Substitutions in a minibinder against an NSUN5/RCM1 N-terminal domain-containing protein

The target is the NSUN5/RCM1 N-terminal domain-containing protein from Papilio, possibly just one domain of it.

Target sequence: MFEHSIKVPRHYKIAANILKKVSTEGGSVKTLLYDNKLRHFRTNVLFALITETIKHAAHIDKIFDSCSLLKNESRLDPWLAKILTAELLFGKKTLPGKSKPEKTILSYKEQFEKYTDDHEDDLKSKDQ

Starting binder sequence: NEEVEKIMEKIKSVYYPLEERLEDIIYKLDDLGNYEAAELVDKLDDKLFEIFLEIYEEVEKQQ

The predicted pose of the binder on its target:
């Protein structure tokens, strides 16, 4: 029995699609946002989502591997998962949580935090 | 053009709350298991997004 809906808020869907294109084909996030009709839709929000995810990509990849997230959640688009995880851990630190993909990512929050705590030295550079 | 910018802001102020309401309705219908209704509202939401972008393009032409 499958859950049927994969609907997410539109800005997450768009951000995931752009992240995928940049990650797999190369190119500029600004070009993809500002050189087409998307320039009229929340471009500052989209830019922040995408760049925050790119900034933490290696961290997110390690977290996903530690939880086998993409293996366990085979129906979840990997690029959407990265956008949502970056928002939850590094961006606004919250998700609205109304969509099923958001609920899925939220259900992993404790595992994400445990991994971060266990690997603090690998994931953060800190000095005083 | 100041007048065009004010019209564009009014369009945004109507579209963004409406789009959020449609998404909320979609999620609620999906949670209730009414997938046919959720798909119909999703199509409405997608069409509104396309029209929103076209309205913006047409208004922008006046600049």
């Amino acid at each position: 029995m499958f859950e049927h809906s994969i609907k997410v808020p539109r800005h997450y869907k768009i951000a995931a699609n752009i992240l995928k294109k940049v990650s797999t084909e190369g190119g500029s996030v600004k070009t993809l946002l500002y050189d087409n009709k998307l320039r009229h839709f929340r471009t500052n929000v989209l830019f922040a989502l995408i760049t925050e995810t790119i900034k933490h990509a290696a961290h997110i990849d390690k977290i996903f591997d530690s939880c086998s997230l993409l293996k366990n959640e085979s129906r979840l688009d990997p690029w959407l998962a990265k956008i949502l995880t970056a928002e939850l851990l590094f961006g606004k630190k919250t998700l609205p949580g109304k969509s099923k993909p958001e609920k899925t990512i939220l259900s992993y929050k404790e595992q994400f935090e445990k991994y971060t705590d266990d690997h603090e030295d690998d994931l953060k550079s800190k000095d005083q | 053009n100041e007048e065009v910018e004010k019209i564009m802001e009014k369009i945004k102020s109507v579209y963004y709350p409406l789009e959020e309401r449609l998404e909320d309705i979609i999620y609620k219908l999906d949670d209730l298991g009414n997938y046919e209704a959720a798909e119909l509202v999703d199509k409405l939401d997608d069409k509104l997004f396309e029209i929103f972008l076209e309205i913006y393009e047409e208004v922008e032409k006046q600049q």

All structures and outcomes here are computed predictions that no measurement has verified.

The first step makes p.Tyr27Phe and p.Asp30Glu in the binder's first helix. Tyr27 lies against target Lys7, Val8, Lys98 and Ser99, and Asp30 forms a salt bridge with target Lys100. The variant is expected to be a far stronger binder and becomes the best design so far. Phe27 keeps the old contacts and adds target Pro9, while Glu30 leaves Lys100 to rest against Lys7. That lysine also trades its salt bridges with binder Asp42 and Asp46 for one with Glu39. A ring without a hydroxyl may sit better against valine and proline, though either substitution could account for the gain.

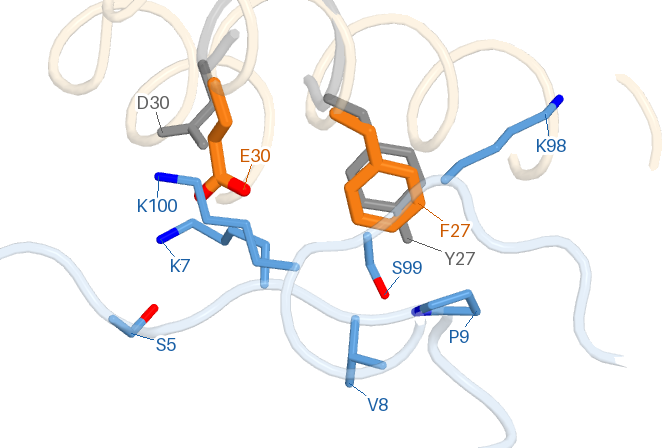
The substitutions p.Tyr27Phe and p.Asp30Glu, with old side chains in gray, new ones in orange, and target residues including Lys7, Pro9 and Lys100 in blue. Each close-up shows one of several predicted models, with close polar atoms joined by dashes; the text goes by what most predictions agree on, which may be fewer bonds.

Next comes p.Tyr16Phe, also in the first helix. Tyr16 contacts target Phe41 and Arg42 and hydrogen bonds to the Arg42 backbone. Computed binding goes down sharply. Phe16 retains only Phe41, while binder Tyr15 loses its own contact with Phe41 and Glu19 loses a salt bridge to Arg42. The hydroxyl probably anchors this target loop for the neighboring residues too.

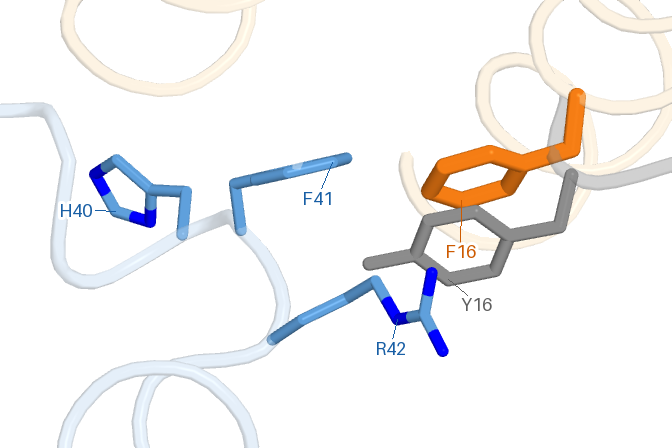
Binder p.Tyr16Phe beside target His40, Phe41 and Arg42.

In the second helix, p.Glu54Ile replaces a residue that has no consistent contact with the target. The variant ranks far worse, and the model cannot place it reliably. The contacts do not explain this result.

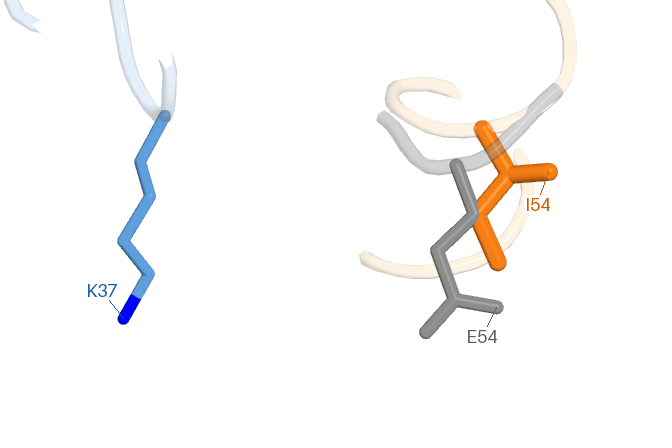
Binder p.Glu54Ile, shown with target Lys37.

The following step pairs p.Tyr16Phe with p.Asp45Ser. Tyr16 holds the target's Phe41 and Arg42, while Asp45, in the second helix, meets target Arg10 through a salt bridge and a backbone hydrogen bond. The pair is predicted to be very damaging, leaving the binding mode uncertain. Since p.Tyr16Phe is already costly alone, this says little about the serine.

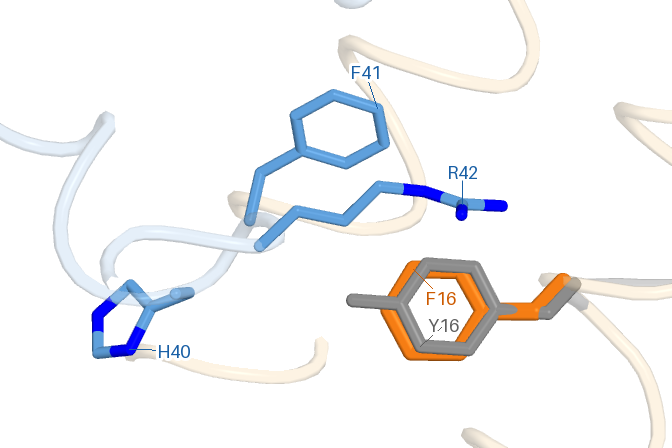
Binder p.Tyr16Phe near target His40, Phe41 and Arg42, with the variant laid onto the earlier design's pose.

Two neighbors in the second helix change with p.Phe52Leu and p.Leu53Arg. Phe52 only grazes target His40 and Phe41, and Leu53 leans on target Lys37. The modelled interaction gets much weaker, and no dependable arrangement emerges. An arginine may be unwelcome on this basic surface, or the phenylalanine may support the binder's fold; the step cannot distinguish them.

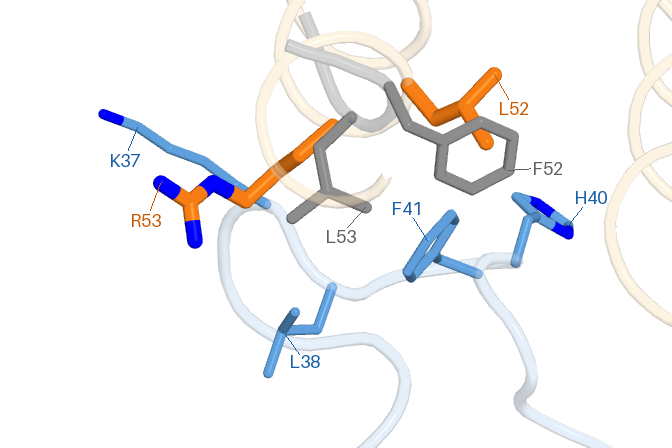
Binder p.Leu53Arg and p.Phe52Leu with target Lys37, Leu38, His40 and Phe41.

Another step combines p.Phe49Leu and p.Tyr56Asn on the same helix. Phe49 sits among target Arg10, Ile14, Leu38 and Phe41, and Tyr56 rests on target His40. This design is expected to be a far weaker binder, and its position on the target is unresolved. Both side chains shrink, so lost nonpolar packing at either site is a plausible cause.

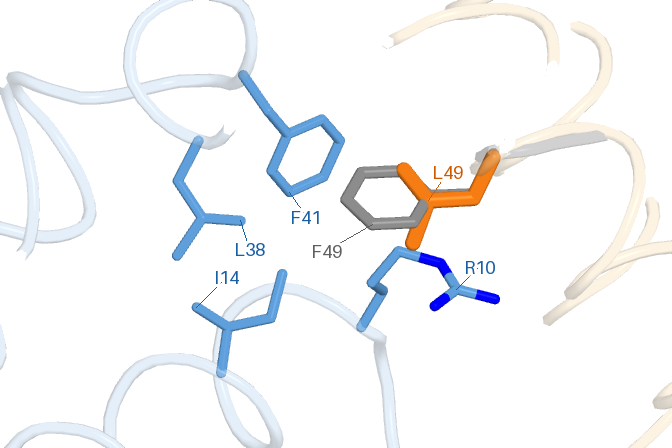
Binder p.Phe49Leu among target Arg10, Ile14, Leu38 and Phe41, with the variant overlaid on the earlier design's pose.

With p.Tyr16Gln and p.Asp42Glu, the binder exchanges the tyrosine that holds target Phe41 and Arg42 and an aspartate that touches target Lys7. The result ranks far worse and has no trustworthy placement. Glutamine can hydrogen bond but lacks the ring and reach of tyrosine, which makes it the likelier culprit, although the longer acid is not tested separately.

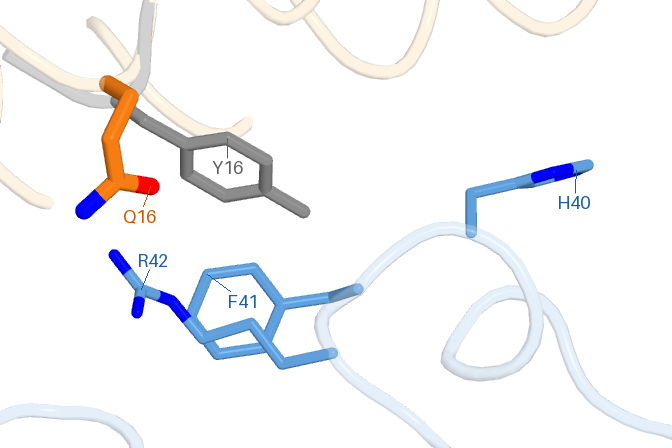
Binder p.Tyr16Gln by target His40, Phe41 and Arg42, with the variant superposed on the earlier design's pose.

The substitution p.Asp45Ser is then made alone, at the aspartate that pairs with target Arg10. Computed binding drops steeply, and the model settles on no convincing complex. Serine is shorter and uncharged, so the loss suggests that Arg10 needs a carboxylate here.

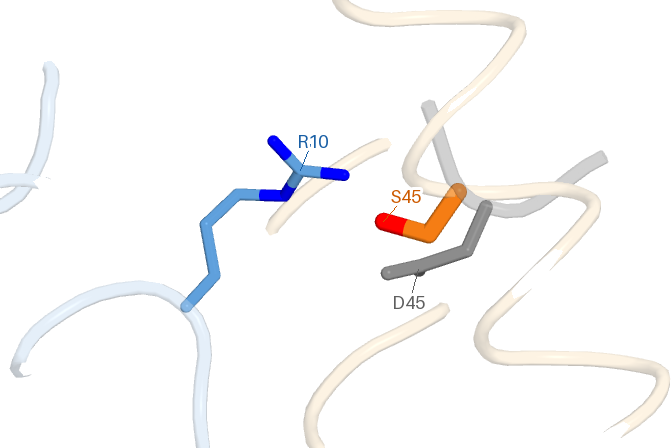
Binder p.Asp45Ser facing target Arg10.

The next step introduces p.Glu20Asp in the first helix and p.Tyr35Asp in the second. Glu20 has no lasting target contact, while Tyr35 touches target Phe2 and His4 and hydrogen bonds to Lys100. The combination is predicted to be advantageous and is carried forward. Asp20 forms a salt bridge with target Arg42, and Asp35 keeps only His4. Binder Tyr16 gains backbone hydrogen bonds involving target His40 and Arg42, and binder Glu19 now contacts Phe41. A firmer hold on that loop may explain the gain, as may extra negative charge facing a basic target; neither substitution is isolated.

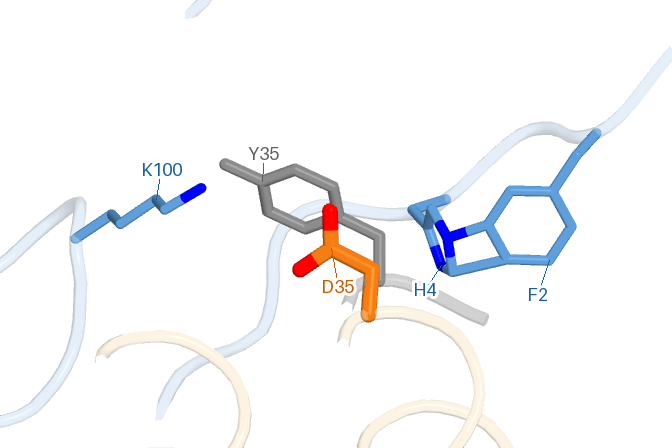
Binder p.Tyr35Asp with target Phe2, His4 and Lys100.

On this new background, p.Phe49Asn replaces the ring lying against target Arg10, Ile14 and Phe41. The modelled interaction gets far weaker, with no reliable docking position. A small polar amide probably cannot cover this largely nonpolar patch.

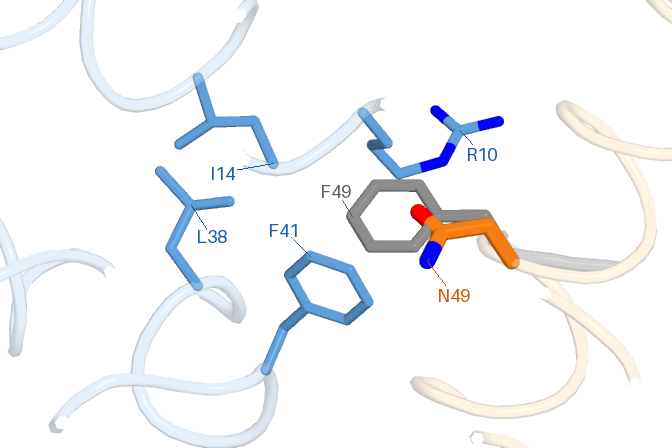
Binder p.Phe49Asn among target Arg10, Ile14, Leu38 and Phe41, with the variant placed on the earlier design's pose.

Further along the second helix, p.Tyr56Met changes the residue resting on target His40. The variant ranks better and becomes the best design so far. Met56 keeps that contact, and binder Glu60 now also packs against His40. A slimmer, flexible side chain may let both residues settle around the histidine.

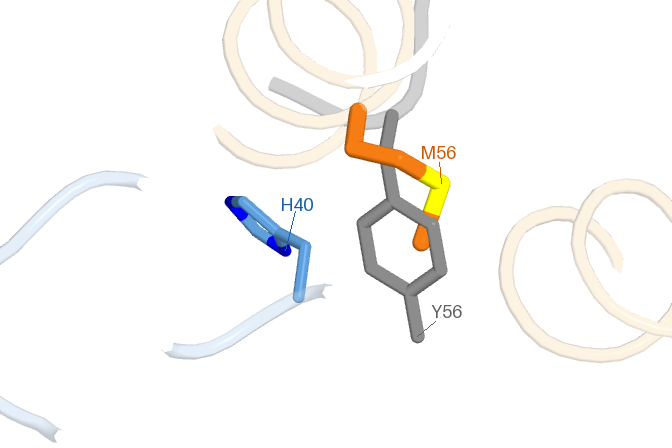
Binder p.Tyr56Met against target His40.

The step that follows makes p.Phe27Tyr and p.Leu53Pro. Phe27 spans target Lys7, Val8, Pro9, Lys98 and Ser99, and Leu53 touches target Lys37. Computed binding falls a long way. Tyr27 misses Val8 and Pro9, and although Pro53 still reaches Lys37, binder Tyr16 loses a backbone hydrogen bond to target Arg42. Proline tends to distort a helix, so the restored hydroxyl cannot be blamed alone.

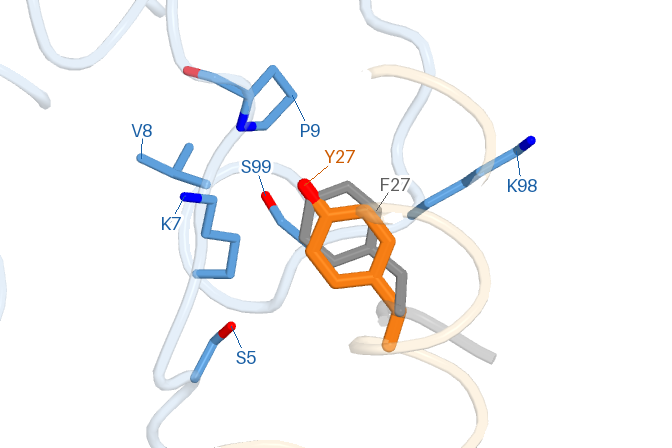
Binder p.Phe27Tyr with target Lys7, Val8, Pro9, Lys98 and Ser99.

Then p.Ile26Val and p.Leu53Lys alter residues that touch target Lys7 and Lys37, respectively. They are predicted to be tolerated, ranking about level with the best design so far, and are not adopted. Both contacts survive, though binder Glu57 loses its salt bridge to target Arg39. Lysine's long aliphatic stem can probably stand in for leucine, which suggests that positive charge at position 53 is not by itself the problem in the earlier arginine variant.

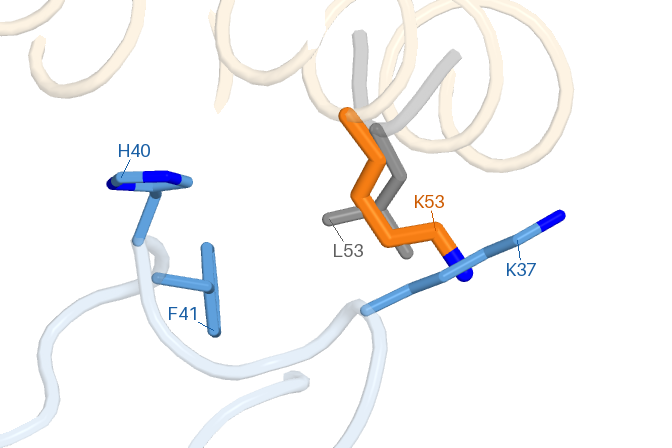
Binder p.Leu53Lys near target Lys37, His40 and Phe41.

Next, p.Tyr16His is joined by p.Met56Phe. Tyr16 contacts target Phe41 and Arg42 and hydrogen bonds to the backbone of His40 and Arg42, while Met56 lies on His40. The variant is expected to be a weaker binder. His16 keeps the packing and a hydrogen bond to Arg42 but loses the backbone bonds, and Phe56 still meets His40. A polar ring may partly replace tyrosine, which would fit a milder loss than with Phe16, but the return of a ring at position 56 could also contribute.

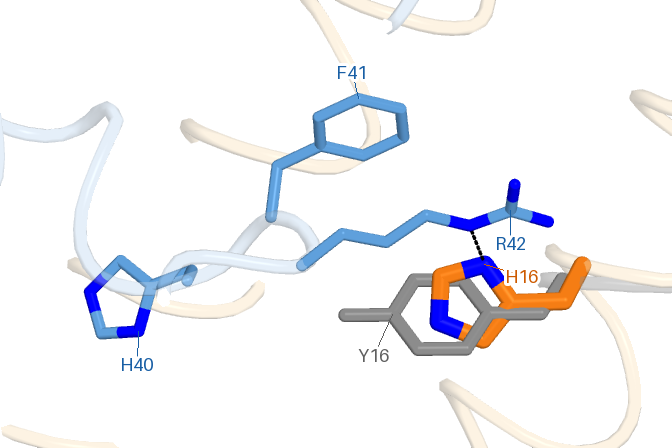
Binder p.Tyr16His beside target His40, Phe41 and Arg42.

The pair p.Phe27Trp and p.Glu60Tyr changes the ring spanning the target's Lys7 to Pro9 and Lys98 to Ser99 loops, and the acid that bridges to target Arg39 and touches His40. It is predicted to be highly damaging. Trp27 keeps all those neighbors and adds a hydrogen bond to the Lys7 backbone, yet binder Glu30 and Asp35 lose their contacts with target Lys7 and His4. Tyr60 touches Arg39 and His40 without a salt bridge. Crowding by the larger ring or the missing charge could be responsible.

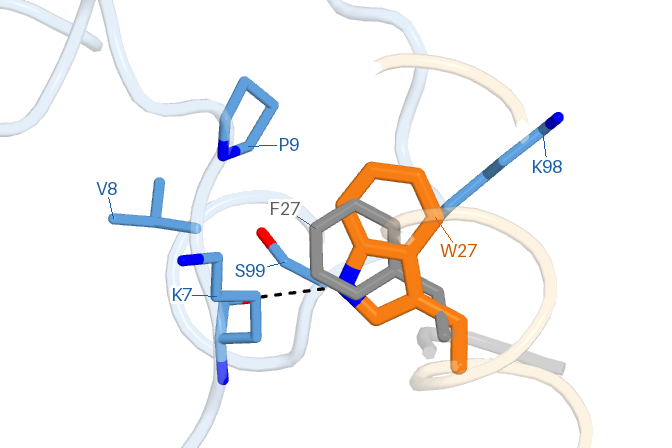
Binder p.Phe27Trp with target Lys7, Val8, Pro9, Lys98 and Ser99.

A further step makes p.Phe27Met and p.Glu30Thr, replacing the ring across those loops and the acid resting on target Lys7. The design ranks much worse. Met27 touches only target Ile6 and Lys98, and Thr30 also moves to Ile6. Lys7 switches from binder Glu39 to Asp45 and Asp46, and binder Phe49 loses target Ile14. Together the substitutions seem to shift the target's N-terminal loop and disturb packing beyond it.

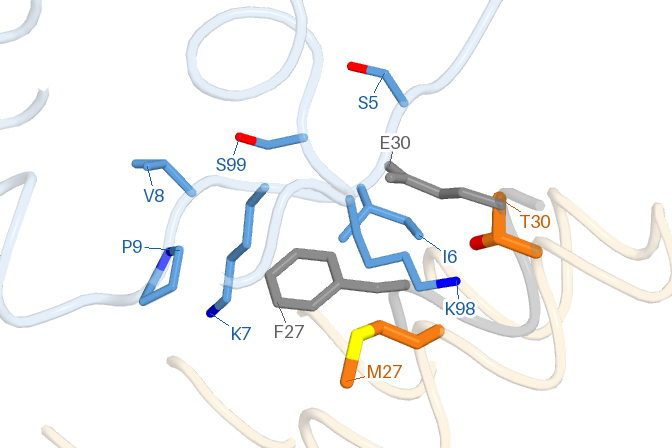
Binder p.Phe27Met and p.Glu30Thr with target Ile6, Lys7, Pro9 and Lys98 among the residues drawn.

In the second helix, p.Leu53Lys is combined with p.Glu60Asp. Leu53 contacts target Lys37, and Glu60 engages target Arg39 and His40. Computed binding is essentially unchanged, so the best design so far stands. Lys53 stays on Lys37, though binder Glu57 no longer packs there. Asp60 keeps the salt bridge and the His40 contact, adding a hydrogen bond to the histidine. Either acid appears able to reach Arg39.

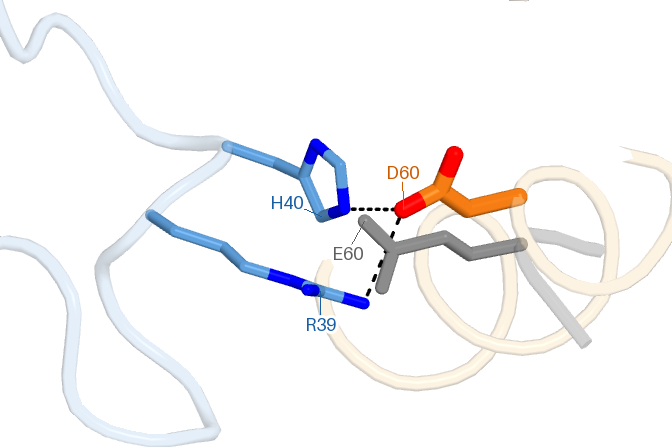
Binder p.Glu60Asp facing target Arg39 and His40.

Another step makes p.Phe27Asn and p.Glu36Trp. Phe27 covers both target loops, whereas Glu36, in the second helix, has no regular partner on the target. The modelled interaction gets much weaker. Asn27 keeps Lys98 and Ser99 but loses Lys7, Val8 and Pro9, and binder Glu30 and Glu39 also let go of Lys7. Trp36 finds no stable contact. The lost ring is the likelier cause, though removing an acid may add to it.

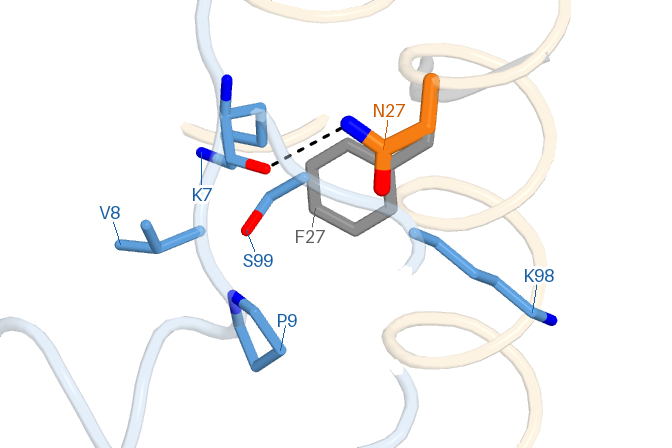
Binder p.Phe27Asn with target Lys7, Val8, Pro9, Lys98 and Ser99.

The best design overall carries p.Glu20Asp, p.Tyr27Phe, p.Asp30Glu, p.Tyr35Asp and p.Tyr56Met. It ranks far better than the starting design, and its interface is predicted with confidence.

Final binder sequence: NEEVEKIMEKIKSVYYPLEDRLEDIIFKLEDLGNDEAAELVDKLDDKLFEIFLEIMEEVEKQQ

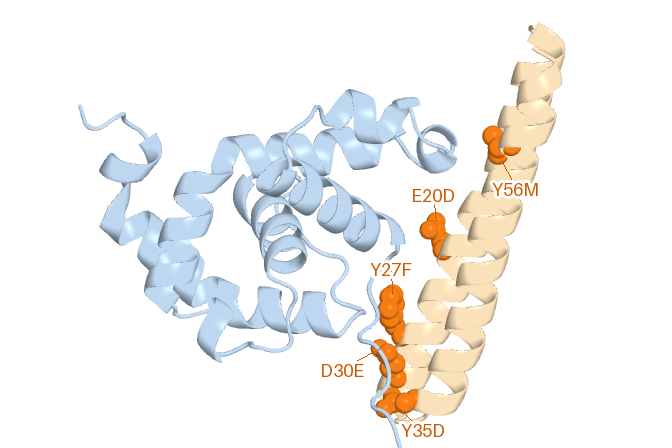
The whole final complex, with the target in pale blue, the binder in pale orange and side chains that differ from the start as orange spheres.

For this target, the predictions favor a helical binder with a few well-fitted rings surrounded by acids. Single substitutions give the clearest support to Tyr16, with its hydroxyl, at the target's His40 to Arg42 stretch, to Phe49 against target Arg10, Ile14 and Phe41, and to Asp45 at Arg10. Methionine is favored over tyrosine at binder position 56, beside target His40. Phenylalanine appears best at position 27, between the target's Lys7 to Pro9 and Lys98 to Ser99 loops, though every alternative there comes with a second substitution.

Around these, the favored design pairs its Glu19 and Asp20 with target Arg42, Asp24 with Lys98, Asp31 with Lys103, Glu39 with Lys7, Asp46 with Arg10, and Glu57 and Glu60 with Arg39. There seems to be room for valine at binder position 26, lysine at 53 and aspartate at 60. The predictions argue against shrinking the rings at 16, 27 and 49, removing the acid at 45, and probably putting proline in the second helix. They also warn against assuming that a position without target contacts is free to change, as p.Glu54Ile shows.